# Editing a minibinder against a Flavobacterium NAD-binding domain protein

The target is a Flavobacterium protein containing an aspartate/homoserine dehydrogenase NAD-binding domain, and the sequence may cover just one domain.

Target sequence: MNNRINIVLFGIGNVGSALINKVLKERKGLALDNKIDLRFPVITNSSVAFFEKEGVNFSWEANFIQFGIPFKMEDVVQYLHANNISNLIAVDASGDDSLPLDYTKLLKSGFNVVSVNKNATGLPASFKDEVKLAASVHGLEALFLGAPKDSRGEIVQKLFEALVEIAEKQKKIAA

Starting binder, 78 residues: MSRRERRRREARRRVRRLLRRLRRLLGGEVDSYEFFILRFIERHLDEPGIATAEELDRIFRVIDRIEAELDALERARR

Predicted starting complex, target first:
């Protein structure tokens, strides 16, 4: 049985869209080689979310445009918890300047956090320390990825590898 | 009353009807994808201001999709 990891993706710009497409492309290989199943039950931009209970497919861009609805962060959390969707990762691939301030709340709600949001680097150094401490207290991961000179492809590869690493850790714990 | 306001009221009526239908099909208030999506839409439609034409188009598409899913579920469970 594959270990399902459920990703909430904040931001479907160049990085976020490439991540979705990479995960979809690699799905069969991850299942065969790693027994891992990465899914995106929620993808968002700044104002609209697309919810798909079995995770997005290769038609995700058209579906987002057609079926995305206004949302609040609390809606995403309530929806996932109430539907018993577990093994949660919040990926921040947005440029939102306020979303980093919610990372501690996401961790307290049971989400691992993986961020490539450049606005997080503009916050005090103690901010990252507080987020990582909160992650440690809850037995979760909080990762800040990307360097200023990284290409989009390098950032996407780092994100993908981080997701697989979290999934492998979760698989070992669940065993 | 504007065309947009008529569409907003229609969307709200359909959402409330689908929520009642969903409760009947699932034996009361249940935590499901369709239930939460319909409630998020209802809250948005009740907020101050008038949803844009583009938002209403998406809302109706989501309503149609959920209605089709419920129709299929009812046929399967007869």
């Amino acid at each position: 049985m594959n270990n399902r990891i459920n990703i909430v993706l904040f931001g479907i710009g160049n990085v976020g869209s490439a991540l979705i497409n990479k995960v979809l492309k690699e799905r069969k290989g991850l299942a065969l080689d790693n027994k891992i199943d990465l899914r995106f039950p929620v993808i968002t931009n700044s104002s609209v979310a697309f919810f798909e209970k079995e995770g997005v497919n290769f038609s995700w861009e058209a579906n987002f445009i057609q079926f995305g609805i206004p949302f609040k962060m609390e809606d995403v959390v309530q929806y996932l918890h109430a539907n018993n969707i577990s093994n949660l990762i919040a990926v921040d691939a947005s440029g939102d300047d306020s979303l980093p301030l919610d990372y501690t709340k996401l961790l307290k709600s049971g989400f691992n956090v993986v961020s490539v949001n450049k606005n997080a680097t503009g916050l005090p150094a103690s901010f990252k320390d507080e987020v990582k401490l909160a992650a440690s207290v809850h037995g979760l991961e909080a990762l800040f990825l990307g360097a200023p000179k990284d290409s989009r492809g390098e950032i996407v590869q780092k994100l993908f590898e981080a997701l697989v690493e979290i999934a492998e850790k979760q698989k070992k714990i669940a065993a | 009353m504007s065309r947009r306001e008529r569409r907003r009221r229609e969307a709200r009526r359909r959402v409330r009807r689908l929520l009642r239908r969903l409760r009947r099909l699932l034996g009361g208030e249940v935590d499901s994808y369709e239930f939460f999506i319909l409630r998020f839409i209802e809250r948005h439609l009740d907020e101050p201001g008038i949803a844009t034409a583009e938002e209403l188009d998406r809302i109706f598409r989501v309503i149609d999709r959920i209605e089709a899913e419920l129709d299929a579920l009812e046929r399967a469970r007869r």

The target's site combines a strand (Phe50 to Glu52), two helical stretches (Phe64 to Phe67, and Asp75 to Asn83) and loop residues including Lys53, Ile69, Pro70 and Lys72. The binder meets it mainly through its second and third helices.

All structures and binding effects here are computed, not measured. Each variant edits the binder and is compared with the best design so far, initially the starting one.

## Tyr33 to Trp, Arg65 to Asn

Problem: Are Tyr33 to Trp and Arg65 to Asn likely to reinforce the interaction?

Solution: No, it is likely undermined, and no reliable pose emerges. Tyr33 hydrogen-bonds to the backbone of target Phe51, while Arg65 forms a salt bridge with target Glu52. Tryptophan may be too bulky and asparagine lacks the charge, but neither edit is isolated.

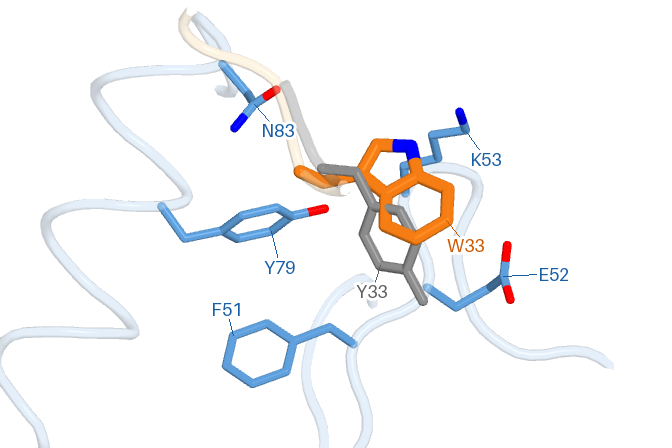
Tyr33 to Trp, laid onto the earlier pose near target Phe51, Lys53 and Tyr79, with the old side chain gray, the new orange and target residues blue. The close-ups each come from a single predicted structure, whose polar contacts are dashed; some don't hold up in repeat predictions, and the text doesn't count them.

## Asp31 to Glu, Arg61 to Pro

Problem: Asp31 to Glu with Arg61 to Pro would impair recognition. True?

Solution: Not true; predicted recognition stays steady. Loop residue 31 now only grazes target Ala82. In helix 3, proline keeps contact with target Phe67 but loses Arg61's hydrogen bond to the backbone of target Gln66. New contacts from binder Glu55 and Arg58 may compensate.

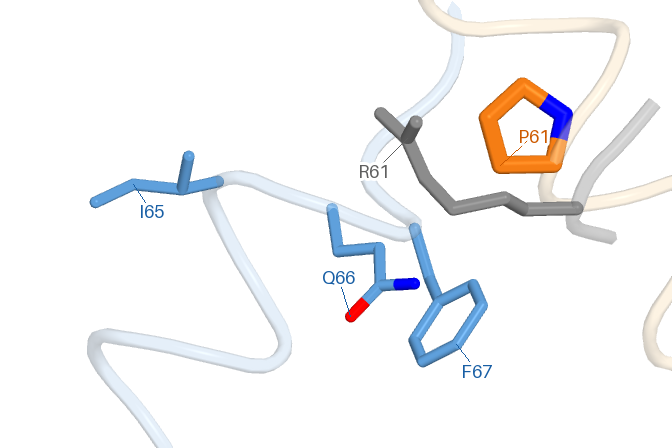
Arg61 to Pro beside target Gln66 and Phe67.

## Glu47 to Leu, Arg58 to Pro

Problem: Could you tell me whether Glu47 to Leu with Arg58 to Pro improves affinity?

Solution: No, predicted affinity drops sharply, leaving the pose uncertain. Leucine cannot replace Glu47's salt bridge with target Lys72. Proline cannot copy Arg58's hydrogen bond to the backbone of target Gly68, and may distort helix 3.

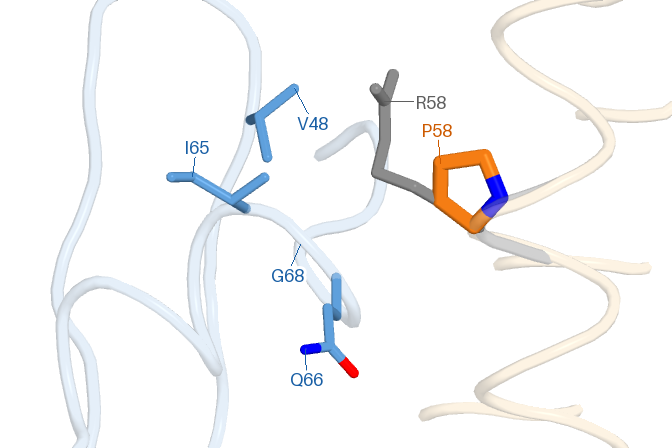
Arg58 to Pro, laid onto the earlier pose near target Gln66 and Gly68.

## Phe40 to Asn, Arg58 to Met

Problem: Is the interaction likely to be reinforced by Phe40 to Asn and Arg58 to Met?

Solution: No, it is likely much undermined, with no dependable pose. Phe40 lies against target Phe51, Asp75 and Tyr79, a partly aromatic surface that may not suit polar asparagine. Methionine keeps much of Arg58's length but has no side-chain hydrogen-bond donor.

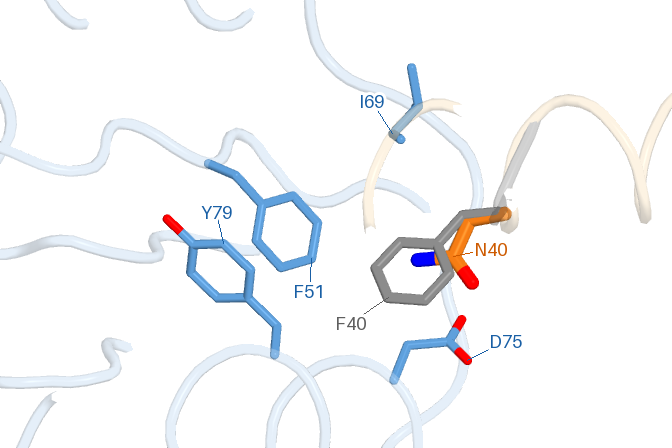
Phe40 to Asn, laid onto the earlier pose near target Phe51, Asp75 and Tyr79.

## Arg43 to Asp, Glu47 to Tyr

Problem: Arg43 to Asp with Glu47 to Tyr would impair recognition. True?

Solution: True, recognition is predicted to suffer, and the binder cannot be placed reliably. Arg43 pairs with target Asp75, and Glu47 with target Lys72. Both charge pairs are removed, and the new aspartate might repel Asp75.

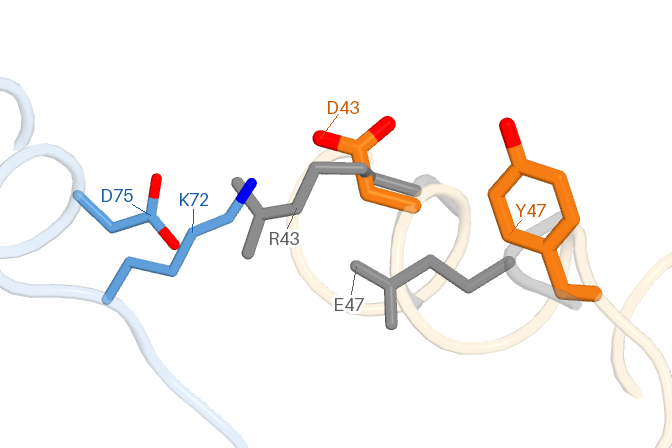
Arg43 to Asp and Glu47 to Tyr, with target Lys72 and Asp75.

## Arg39 to Leu

Problem: Does Arg39 to Leu improve affinity?

Solution: Yes, predicted affinity improves greatly, and this becomes the best design so far. Neither side chain touches the target consistently, so direct contact does not explain the gain. Leucine may stabilize or reposition helix 2. Binder Asp31 gains a salt bridge with target Lys53, and Ser32 a hydrogen bond to target Asn83, while Tyr33 leaves target Phe51.

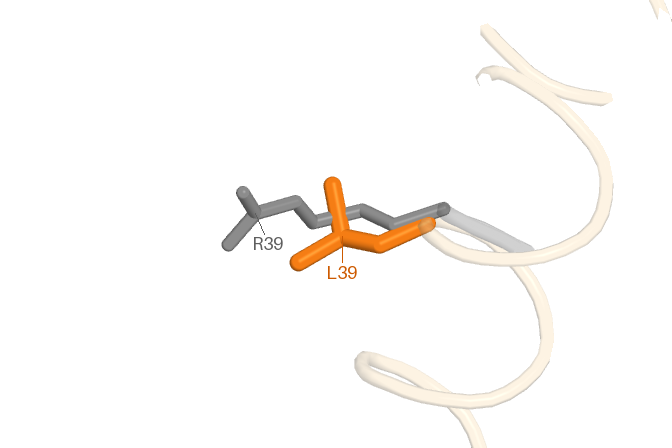
Arg39 to Leu, with no target residue close enough to draw.

## His44 to Met

Problem: Is His44 to Met likely to reinforce the interaction?

Solution: No, it is likely undermined severely. Both side chains rest against target Pro70, and binder Tyr33 shifts back toward target Phe51, which hardly explains such a loss. Perhaps histidine's flat ring fits proline better than a flexible chain does.

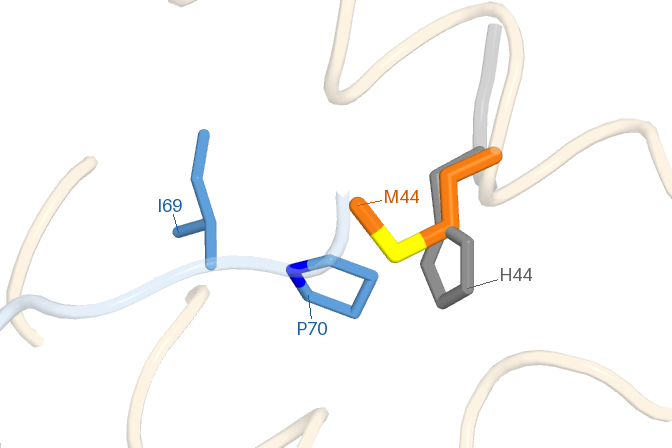
His44 to Met beside target Ile69 and Pro70.

## Arg58 to Leu, Arg65 to Glu

Problem: Arg58 to Leu with Arg65 to Glu would impair recognition. True?

Solution: True, predicted recognition is badly impaired and the pose is unresolved. Arg58 lies along target Gln66 and Gly68, which shorter leucine may not reach. Glutamate at 65 would put a negative charge near target Glu52, in place of a salt bridge.

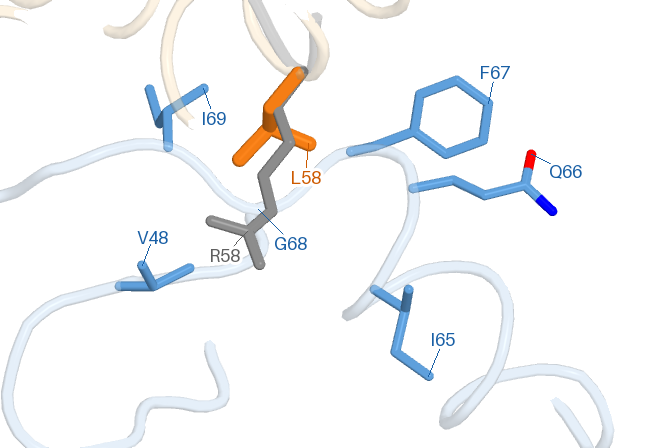
Arg58 to Leu, laid onto the earlier pose near target Gln66 and Gly68.

## Ser32 to Arg

Problem: Can you say whether Ser32 to Arg improves affinity?

Solution: No, predicted affinity is steady. Early in helix 2, serine's hydrogen bond to target Asn83 gives way to a glancing contact, suggesting that this bond contributes little.

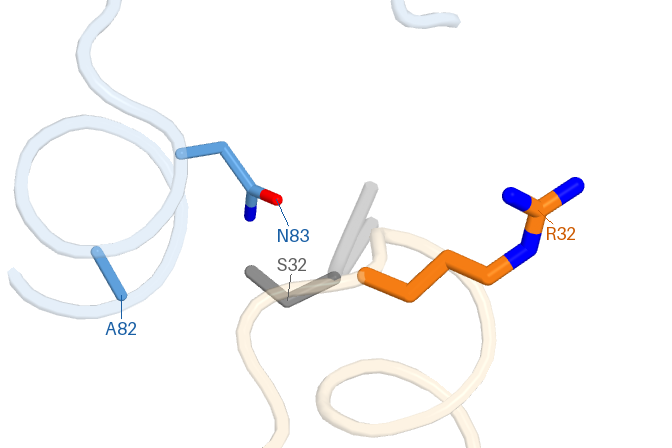
Ser32 to Arg beside target Ala82 and Asn83.

## Asp31 to Leu, Glu55 to Asp

Problem: Are Asp31 to Leu and Glu55 to Asp likely to reinforce the interaction?

Solution: Yes, it is likely reinforced, and both edits carry forward. Leu31 gives up the salt bridge with target Lys53 and makes no lasting contact. In helix 3, Asp55 touches target Pro70 as glutamate did. These contacts do not explain the gain.

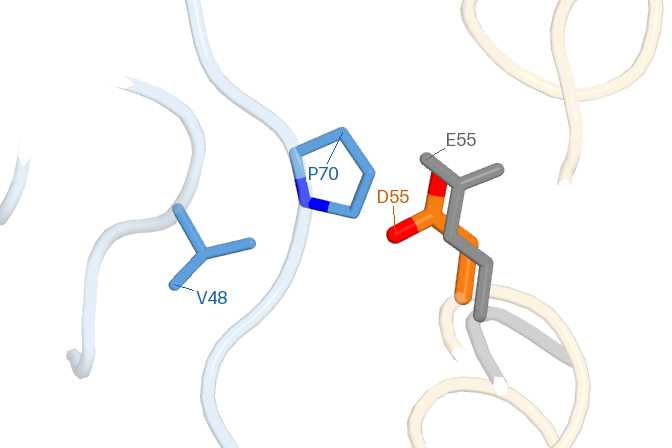
Glu55 to Asp near target Val48 and Pro70.

## Ile37 to Thr, Arg43 to Tyr

Problem: Ile37 to Thr with Arg43 to Tyr would impair recognition. True?

Solution: True, a large impairment is predicted, with no trustworthy pose. Ile37 nestles against target Phe51 and Tyr79, rings that probably suit smaller, polar threonine less well. Tyrosine also forfeits Arg43's salt bridge with target Asp75.

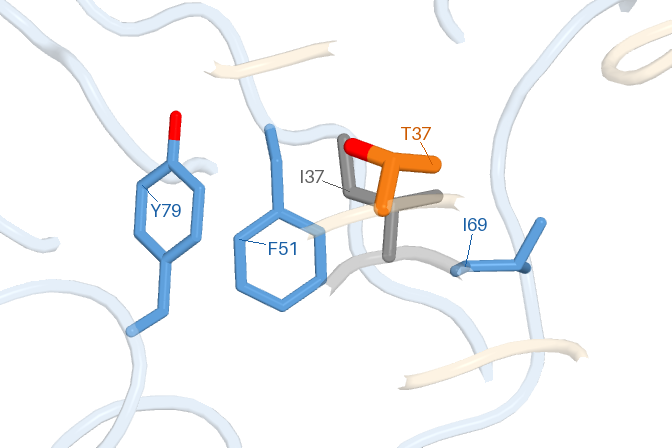
Ile37 to Thr with target Phe51, Ile69 and Tyr79.

## Glu47 to Ile, Asp55 to Ser

Problem: Does Glu47 to Ile with Asp55 to Ser improve affinity?

Solution: No, predicted affinity is about the same. Ile47 loses the salt bridge with target Lys72, and Ser55 only brushes target Pro70. Binder Arg58 gains hydrogen bonds to the backbone of target Phe64 and Gly68, possibly offsetting those losses.

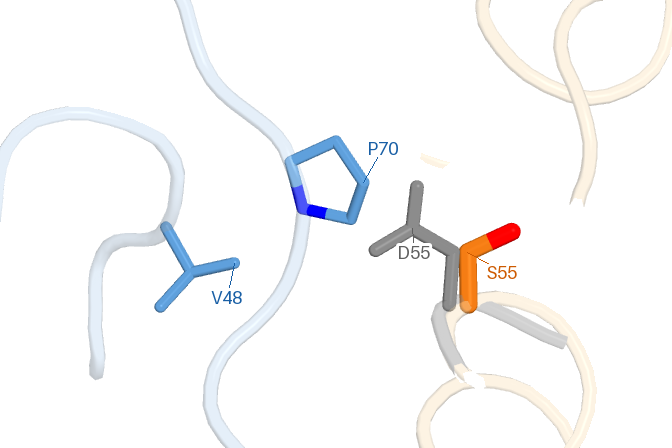
Asp55 to Ser near target Val48 and Pro70.

## Phe40 to Ala, Asp55 to Glu

Problem: Is the interaction likely to be reinforced by Phe40 to Ala and Asp55 to Glu?

Solution: No, it is likely left as is. Ala40 still touches target Asp75 but not Phe51 or Tyr79, and Glu55 stays against target Pro70. Binder Phe36 now reaches Tyr79, perhaps filling in. The ring at 40 appears dispensable here.

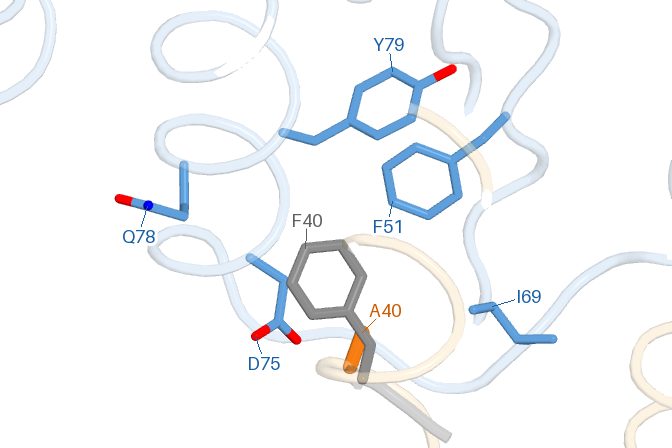
Phe40 to Ala near target Phe51, Asp75 and Tyr79.

## Ser32 to Arg, Tyr33 to Ala

Problem: Ser32 to Arg with Tyr33 to Ala would impair recognition. True?

Solution: Not true; predicted recognition improves, and both edits are kept. Arg32 now leans on target Asn83. Ala33 loses tyrosine's contact with target Ile85, but still meets Lys53 and Tyr79, and its backbone hydrogen-bonds to Asn83. Arg32 alone made little difference in an earlier design, hinting that the smaller residue at 33 helps, perhaps by letting helix 2 sit closer.

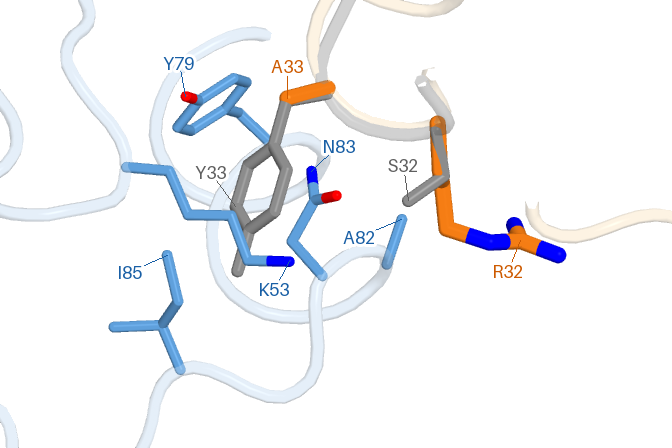
Ser32 to Arg and Tyr33 to Ala near target Lys53, Tyr79 and Asn83.

## Ile37 to Pro, Arg61 to Lys

Problem: Could you tell me whether Ile37 to Pro with Arg61 to Lys improves affinity?

Solution: No, predicted affinity drops. Pro37 still touches target Phe51 and Tyr79 but may strain helix 2. Lys61 stays against target Gln66 and Phe67 without arginine's hydrogen bond. Losing that bond was tolerated earlier, so the proline is the likelier cause.

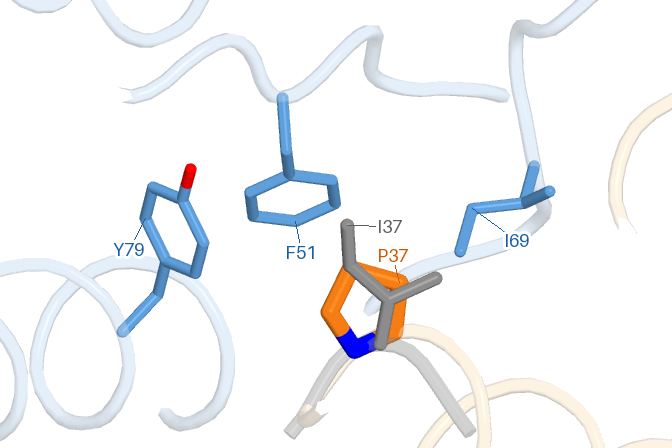
Ile37 to Pro beside target Phe51 and Tyr79.

## Glu47 to Asp

Problem: Is Glu47 to Asp likely to reinforce the interaction?

Solution: No, it is likely left as is. The shorter acid no longer pairs with target Lys72, suggesting that this salt bridge is optional.

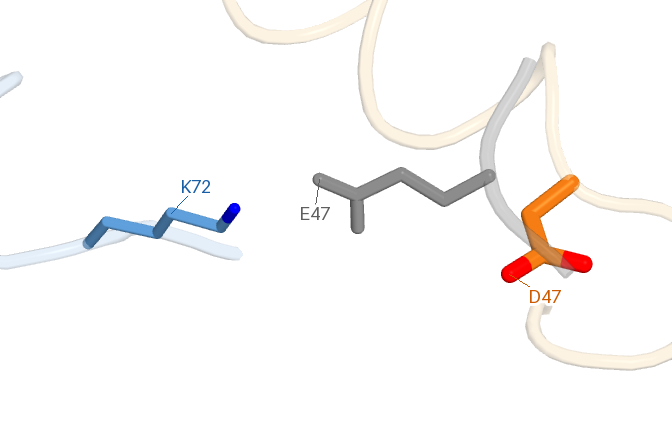
Glu47 to Asp with target Lys72.

## What this target wants from a binder

The overall best design carries Asp31 to Leu, Ser32 to Arg, Tyr33 to Ala, Arg39 to Leu and Glu55 to Asp. It is predicted to bind far better than the start, with a confidently modelled interface.

Final binder: MSRRERRRREARRRVRRLLRRLRRLLGGEVLRAEFFILLFIERHLDEPGIATAEDLDRIFRVIDRIEAELDALERARR

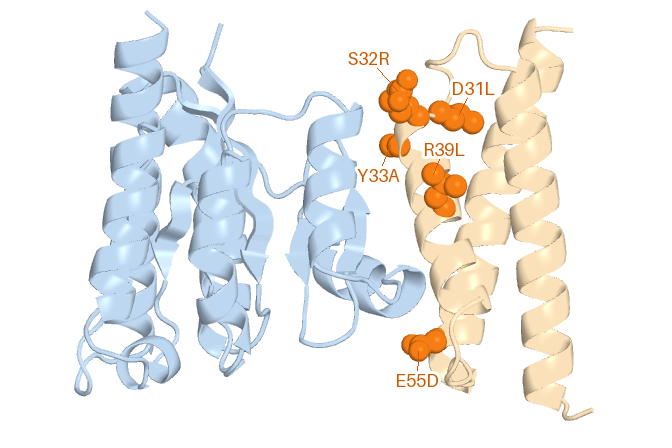
The final complex, with the target pale blue, the binder pale orange and side chains that differ from the start as orange spheres.

The predictions favor a hydrophobic face on binder helix 2, with Ile37 against target Phe51 and Tyr79, flanked by Phe36 and Ile41, which are never edited. They favor a small residue at 33 alongside Arg32, histidine at 44 against target Pro70, and leucine over arginine at 39, despite its lack of steady contact.

They also favor keeping Arg43 opposite target Asp75, Arg58 along the target backbone around Gly68, and Arg65 against target Phe67. Every variant replacing one of these fares worse, though always with a second edit. Binder positions 40, 47, 55 and 61 tolerate some changes.

The predictions argue against methionine at 44 and, less certainly, against threonine or proline at 37, tryptophan at 33, and acids facing target Asp75 or Glu52.